Substitutions in an antibody Fv against an anti-sigma factor antagonist

The target was a bacterial anti-sigma factor antagonist: MKVDVRHVDDVIIVDLEGRLVMGVGDELLREVMNELIAEDWKKILLNLRKVTIIDSSGIGEVVSSWKLGRRFGASVKLLRPAPQVQRTLRLTQLLPLLEVFDEEAEAVASFESD

The starting Fv, numbered sequentially along each chain, was: VH: QVQLQESGPGLVKPSETLSLTCTVSGGSISNSFYSWGWIRQPPGKGLEWIGSISSSGRTNYNPSLKSRVTISVDTSKNQFSLKMNSMTAADTAVYYCAREDRALDGNRLDLRNPPLDYWGQGTLVTVSS VL: QSALTQPPSVSGAPGQRVAISCTGSSANIGGFQSFHWYQQLPRTAPKLLIYGNDKRPSGVPDRFSGSQSGTSASLVITGLQPEDEADYFCQSYDYSLYAAVFGTGTKVTVL

Every structure and outcome described here was predicted by computation, and none was measured.

The outcome of the first variant, VH S32R with VH N113Q, was a predicted gain in binding. The starting Fv could not be placed reliably on the target, but this one could. VH Arg32, in CDR-H1, hydrogen-bonded to the backbone of target Asp40 and lay against Trp41, while VH Gln113 made no lasting contact. Arginine's reach offered a plausible explanation, though the substitutions were not tested apart. This became the working design.

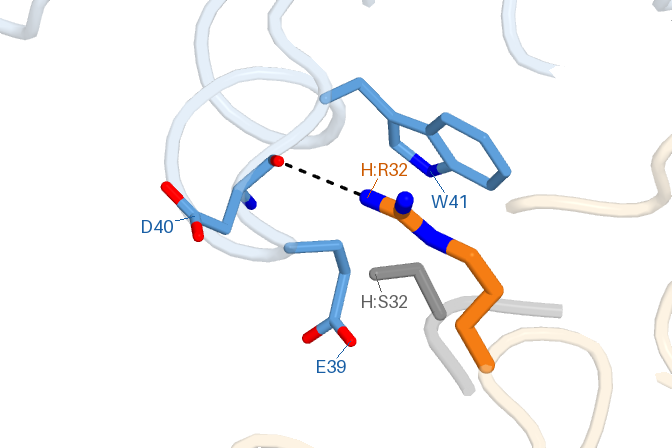
VH S32R beside target Glu39, Asp40 and Trp41, with the old side chain gray, the new one orange and target residues blue. Here and below, any dashes link polar atoms that lie close in one sampled model; the description keeps to bonds found in a majority of the models.

VH R32S with VH L111E was a probable impairment, and a large one, in the prediction. No dependable pose remained. VH Arg32 had held target Asp40 and Trp41, and VH Leu111, in CDR-H3, had rested on target Val5, Glu35 and Leu36. A carboxylate would presumably be unwelcome among those aliphatic and acidic neighbours.

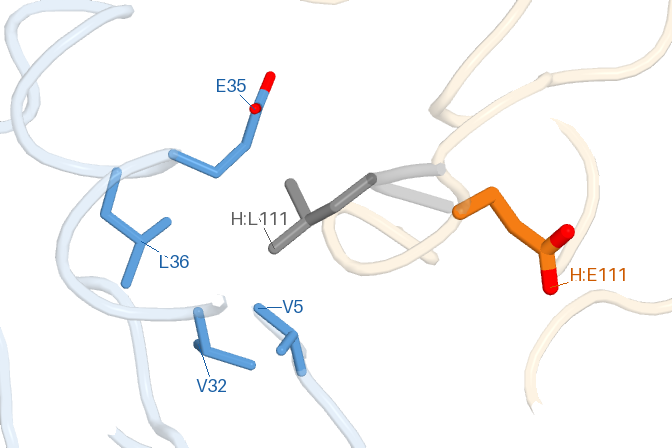
VH L111E laid onto the earlier design's pose, with target Val5, Val32, Glu35 and Leu36.

Following VH S54R and VH N107L, the target was predicted to be bound less well than by the working design, and the placement became uncertain. VH Ser54 had hydrogen-bonded to target Glu39, and VH Asn107 had paired backbone to backbone with target His7. Leucine can make the same backbone bond, so the cause may have been a changed loop shape or crowding by the arginine.

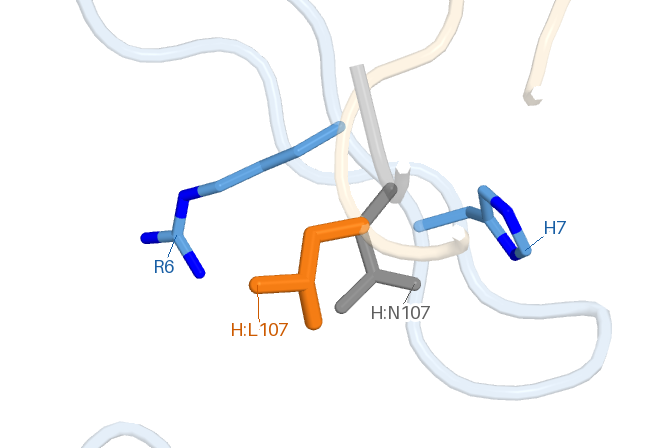
VH N107L beside target Arg6 and His7.

The outcome of VH L109I with VH L111A was a large predicted loss of binding, with no settled pose. VH Leu109 had made a main-chain hydrogen bond to target Val5 and leaned on Val5 and His7. Isoleucine branches closer to the backbone and may have fitted poorly, while alanine probably could not cover the patch that VH Leu111 had occupied.

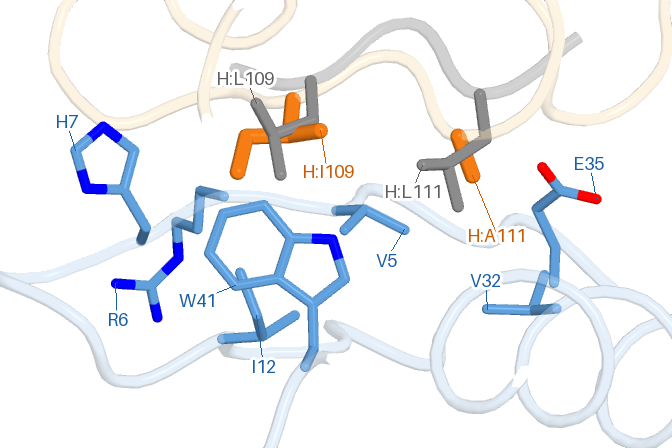
VH L109I and L111A among target residues including Val5, His7, Ile12, Val32 and Glu35.

VH R32S with VH F33S also came out as a probable severe impairment of modelled binding, and the Fv could no longer be placed with confidence. Both original side chains had lain against target Trp41, and VH Phe33 had also met target His7. Serines would be expected to leave those rings largely uncovered.

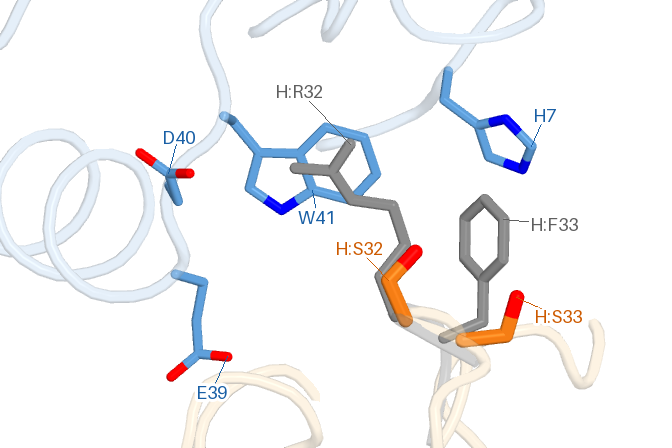
VH R32S and F33S superposed on the earlier design's pose, with target His7, Glu39, Asp40 and Trp41.

Following VH F33Y and VH S54V, the target was predicted to be bound better. VH Tyr33 preserved the ring contacts with target His7 and Trp41, and VH Val54 traded serine's hydrogen bond to target Glu39 for packing against it. Elsewhere, VH Arg58 went from a salt bridge with target Glu35 to simple contact and left Ala38, while VL Phe32 reached target Val3. These exchanges did not clearly explain the gain. Both substitutions were carried forward.

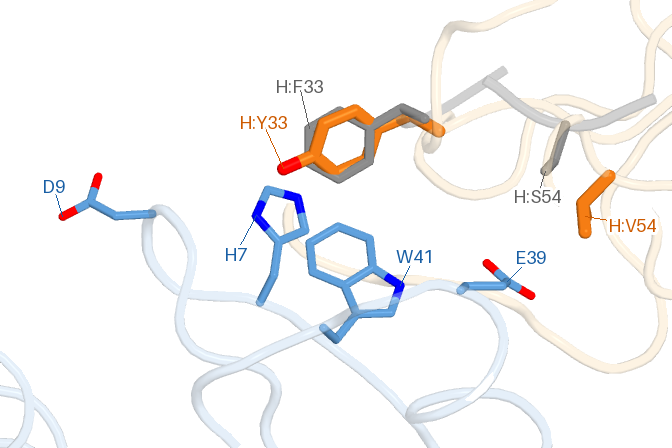
VH F33Y and S54V with target His7, Asp9, Glu39 and Trp41.

The outcome of VH R108E with VL Y95I was a large loss of computed binding, leaving no trustworthy pose. VH Arg108 had formed a salt bridge with target Asp4, so reversing its charge probably turned attraction into repulsion. VL Tyr95 had rested on target Leu28, and losing that ring may have contributed.

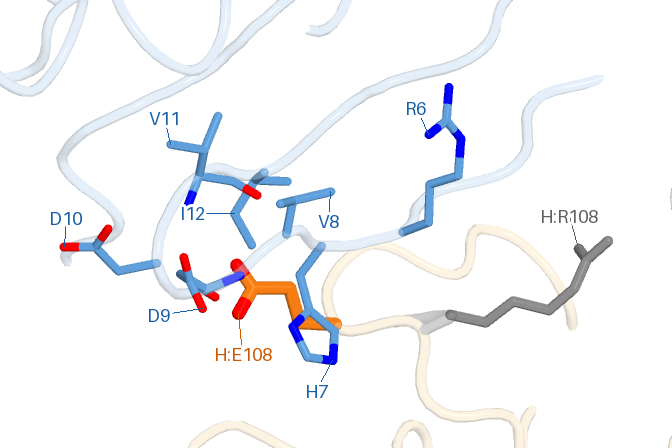
VH R108E laid onto the earlier design's pose, with the target stretch from Arg6 to Ile12.

VH S56K with VH A103N registered as a probable large improvement in predicted binding. VH Ser56 had only grazed target Ala38 and Glu39, whereas lysine lay along Glu39, bringing positive charge to an acidic patch. VH Ala103 had scarcely reached target His7, whereas asparagine hydrogen-bonded to it. VH Arg58 also recovered its salt bridge to target Glu35, though VL Phe32 left target Val3. Either substitution could have helped by closing a gap, and both joined the working design.

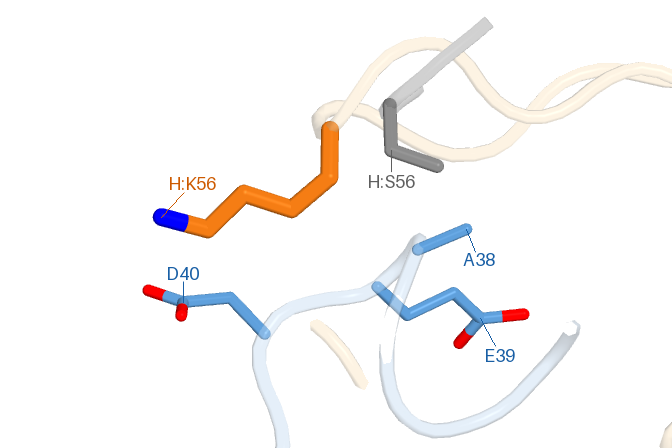
VH S56K beside target Ala38, Glu39 and Asp40.

Following VH N103V and VL Y98W, the target was expected to be bound less well. Valine, lacking a polar side chain, gave up the hydrogen bond to target His7, and tryptophan merely sat on target Glu31 as tyrosine had. VH Arg58 lost its salt bridge to target Glu35. New contacts, from VH Arg58 to target Ala38 and VH Asn107 to target Arg6, apparently did not compensate.

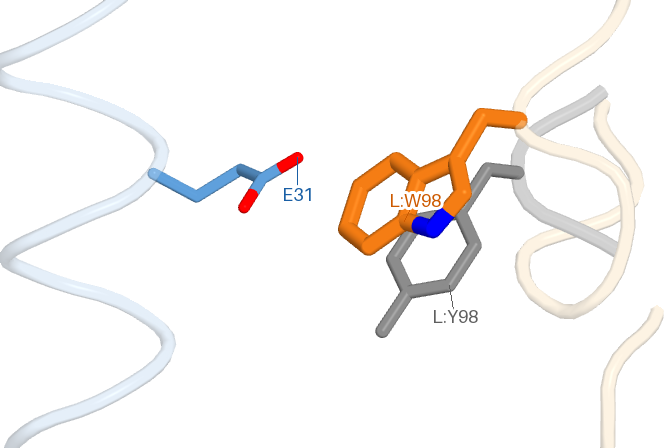
VL Y98W beside target Glu31.

The outcome of VH R58G with VH N107G was a predicted loss of binding. VH Arg58, in CDR-H2, had lain against target Glu35 and Glu39 and formed salt bridges with them, and glycine retained none of this. VH Gly107 kept the backbone bond to target His7, and VL Tyr98 picked up target Leu28. The missing arginine seemed the likelier cause, although glycine could also have loosened CDR-H3.

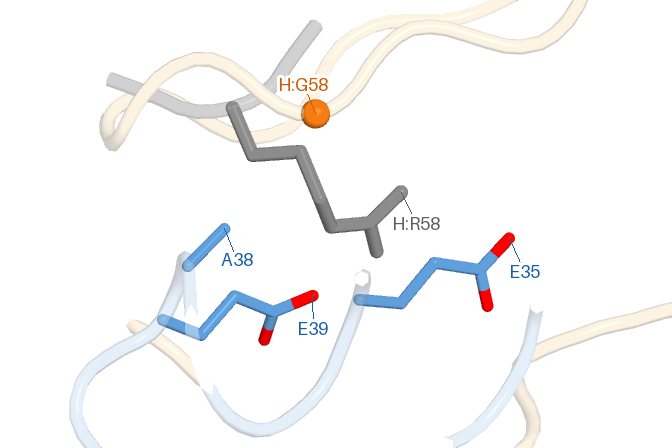
VH R58G with target Glu35, Ala38 and Glu39.

VH N60S with VL S34G was a probable improvement in modelled binding. Neither position touched the target consistently, before or after, so the effect was presumably indirect. VL Tyr98 gained a hydrogen bond to target Glu31, and VH Arg58 gained target Ala38 but lost its Glu35 salt bridge. VH Leu111 left target Val5, and VH Arg108 came near the similarly charged target Arg6. This mixture gave no clear explanation, but the variant became the working design.

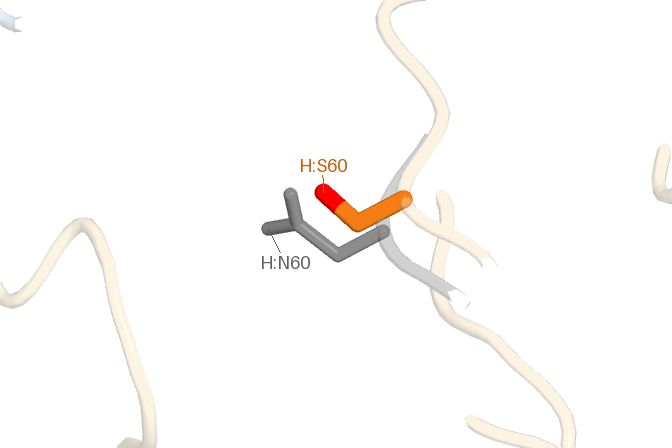
VH N60S, with no target residue near enough to be drawn.

Following VH R58E and VH R108W, the target was predicted to be bound far worse, and no reliable pose emerged. VH Arg58 had been paired with target Glu39, and VH Arg108 with target Asp4. Glutamate would face like charges on the target helix, and tryptophan could not replace a salt bridge, even if it relieved repulsion from target Arg6.

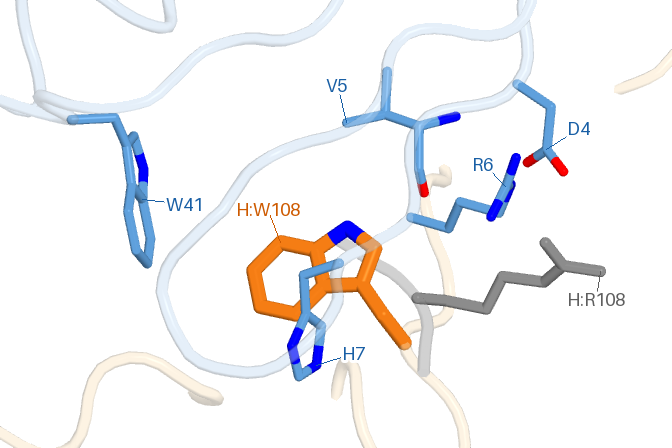
VH R108W superposed on the earlier design's pose, with target Asp4, Val5, Arg6, His7 and Trp41.

The outcome of VH R32K with VH R108Y was a large loss of predicted binding. Lysine still met target Trp41 and the Asp40 backbone, but missed the Glu39 backbone, which arginine's broader guanidinium group also bonded in the working design. Tyrosine lay against target Asp4 and Arg6 with no salt bridge. VH Arg58 also left target Ala38, and VH Leu109 left target Ile12. Contact alone seemed a poor replacement for the polar bonds.

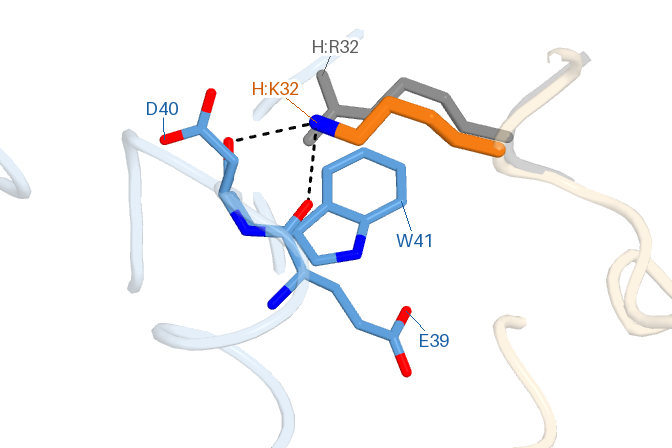
VH R32K beside target Glu39, Asp40 and Trp41.

VH R32T with VL F32Y was computed to be a probable major impairment. Threonine still touched target Trp41 but made no bonds to the Glu39 and Asp40 backbone, presumably being too short. VL Phe32 had by now settled on target Val5, whereas tyrosine only brushed Val3. The contacts of VH Arg58 with target Ala38 and VH Leu109 with target Ile12 disappeared again. VH Arg112 gained a salt bridge to target Glu31 and VH Arg108 moved clear of target Arg6, evidently without making up the difference.

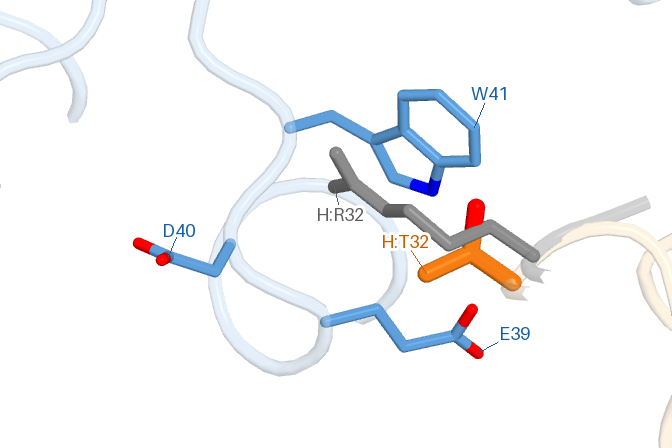
VH R32T beside target Glu39, Asp40 and Trp41.

Following VH R58N and VH L111F, the target was expected to be bound much less well. Asparagine hardly reached target Ala38 and Glu39, and the Glu39 salt bridge was gone. Phenylalanine kept leucine's contact with target Leu36 and added Glu35, and CDR-H3 made further contacts with target His7 and Glu31. However, VH Tyr33 lost a hydrogen bond to the target Asp9 backbone, and VH Lys56 came off target Asp40. Either the shorter residue or the bulkier ring may have shifted the interface.

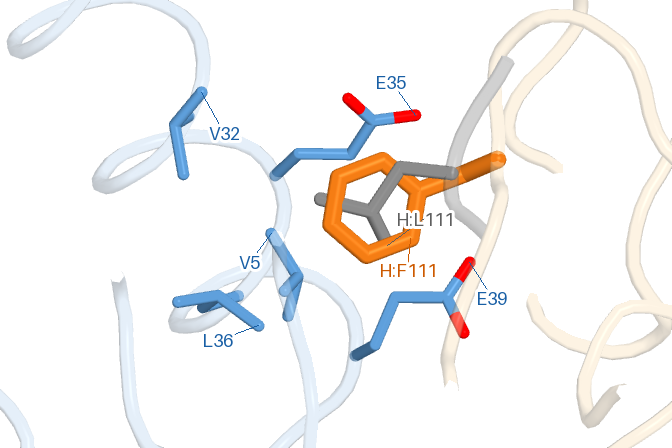
VH L111F among target Val5, Val32, Glu35, Leu36 and Glu39.

The outcome of VH G106K with VL Y98T was a loss of modelled binding. VH Gly106 had just skimmed target His7, and lysine found no steady partner. VL Tyr98 had both leaned on target Glu31 and hydrogen-bonded to it, while threonine did neither, probably because its hydroxyl could not reach. VH Leu109 also slipped off target Ile12.

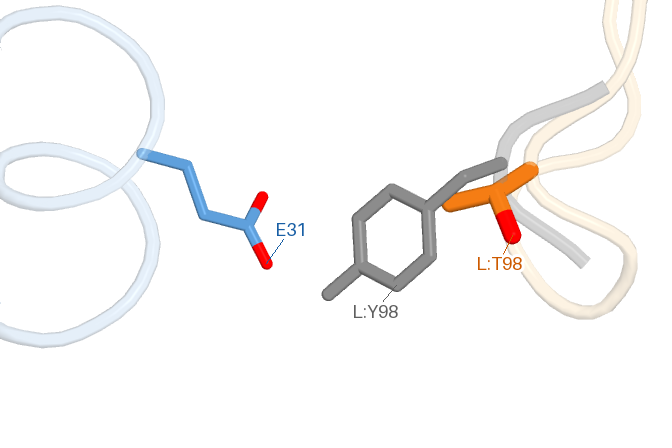
VL Y98T beside target Glu31.

VH Y33F with VH R112M was a probable large impairment in the prediction. Phenylalanine stayed on target Trp41 but lost His7 and the bond to the Asp9 backbone. Methionine touched target Glu31, Val32 and Glu35 but could not keep arginine's salt bridge to Glu35. VH Arg58 and VH Arg102 paired with that glutamate instead, while VH Lys56 stopped packing against target Glu39 and Asp40. Earlier designs had tolerated VH Phe33, so the missing hydroxyl may have been only part of the cost.

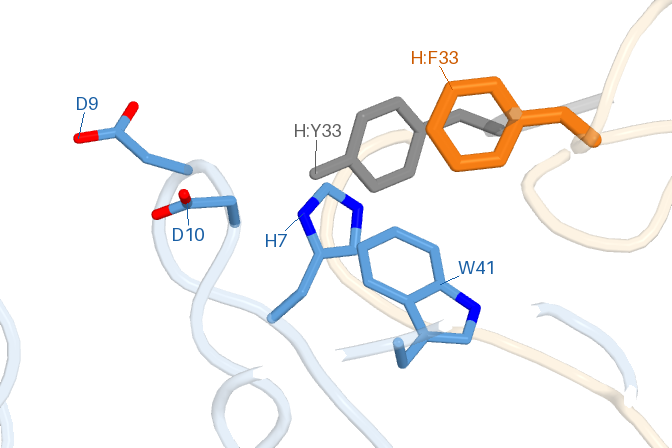
VH Y33F with target His7, Asp9, Asp10 and Trp41.

The best design overall carried VH S32R, F33Y, S54V, S56K, N60S, A103N and N113Q, together with VL S34G. It had a confidently modelled interface and was predicted to bind far better than the start. Its sequence was: VH: QVQLQESGPGLVKPSETLSLTCTVSGGSISNRYYSWGWIRQPPGKGLEWIGSIVSKGRTSYNPSLKSRVTISVDTSKNQFSLKMNSMTAADTAVYYCAREDRNLDGNRLDLRQPPLDYWGQGTLVTVSS VL: QSALTQPPSVSGAPGQRVAISCTGSSANIGGFQGFHWYQQLPRTAPKLLIYGNDKRPSGVPDRFSGSQSGTSASLVITGLQPEDEADYFCQSYDYSLYAAVFGTGTKVTVL

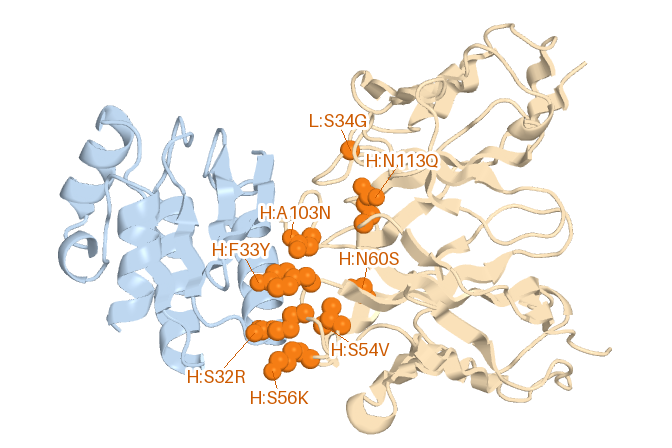
The whole final complex, with the target pale blue, the binder pale orange and side chains that differ from the start as orange spheres.

The predictions favored long, positively charged side chains facing the target's acidic residues: VH Lys56 at Asp40, VH Arg58 and VH Arg102 at Glu39, VH Arg112 at Glu35, and VH Arg108 at Asp4. Around target Trp41 and His7, they favored VH Arg32 and VH Tyr33, which combined packing with hydrogen bonds to the target backbone, and a polar partner for His7 in VH Asn103. CDR-H3 paired with the target strand through the main chain of VH Asn107 and VH Leu109, with leucines at VH 109 and 111 covering target Val5, Ile12 and Leu36. VL Phe32 on target Val5 and VL Tyr98 on target Glu31 added aromatic contacts.

Because substitutions came in pairs, these individual preferences remained inferences. On that footing, the predictions favored avoiding acidic or neutral replacements for the interface arginines, shorter side chains where long ones made hydrogen bonds, and changes in the size or shape of the CDR-H3 leucines. Even conservative exchanges, such as lysine at VH 32 or isoleucine at VH 109, appeared only in variants predicted to bind far worse.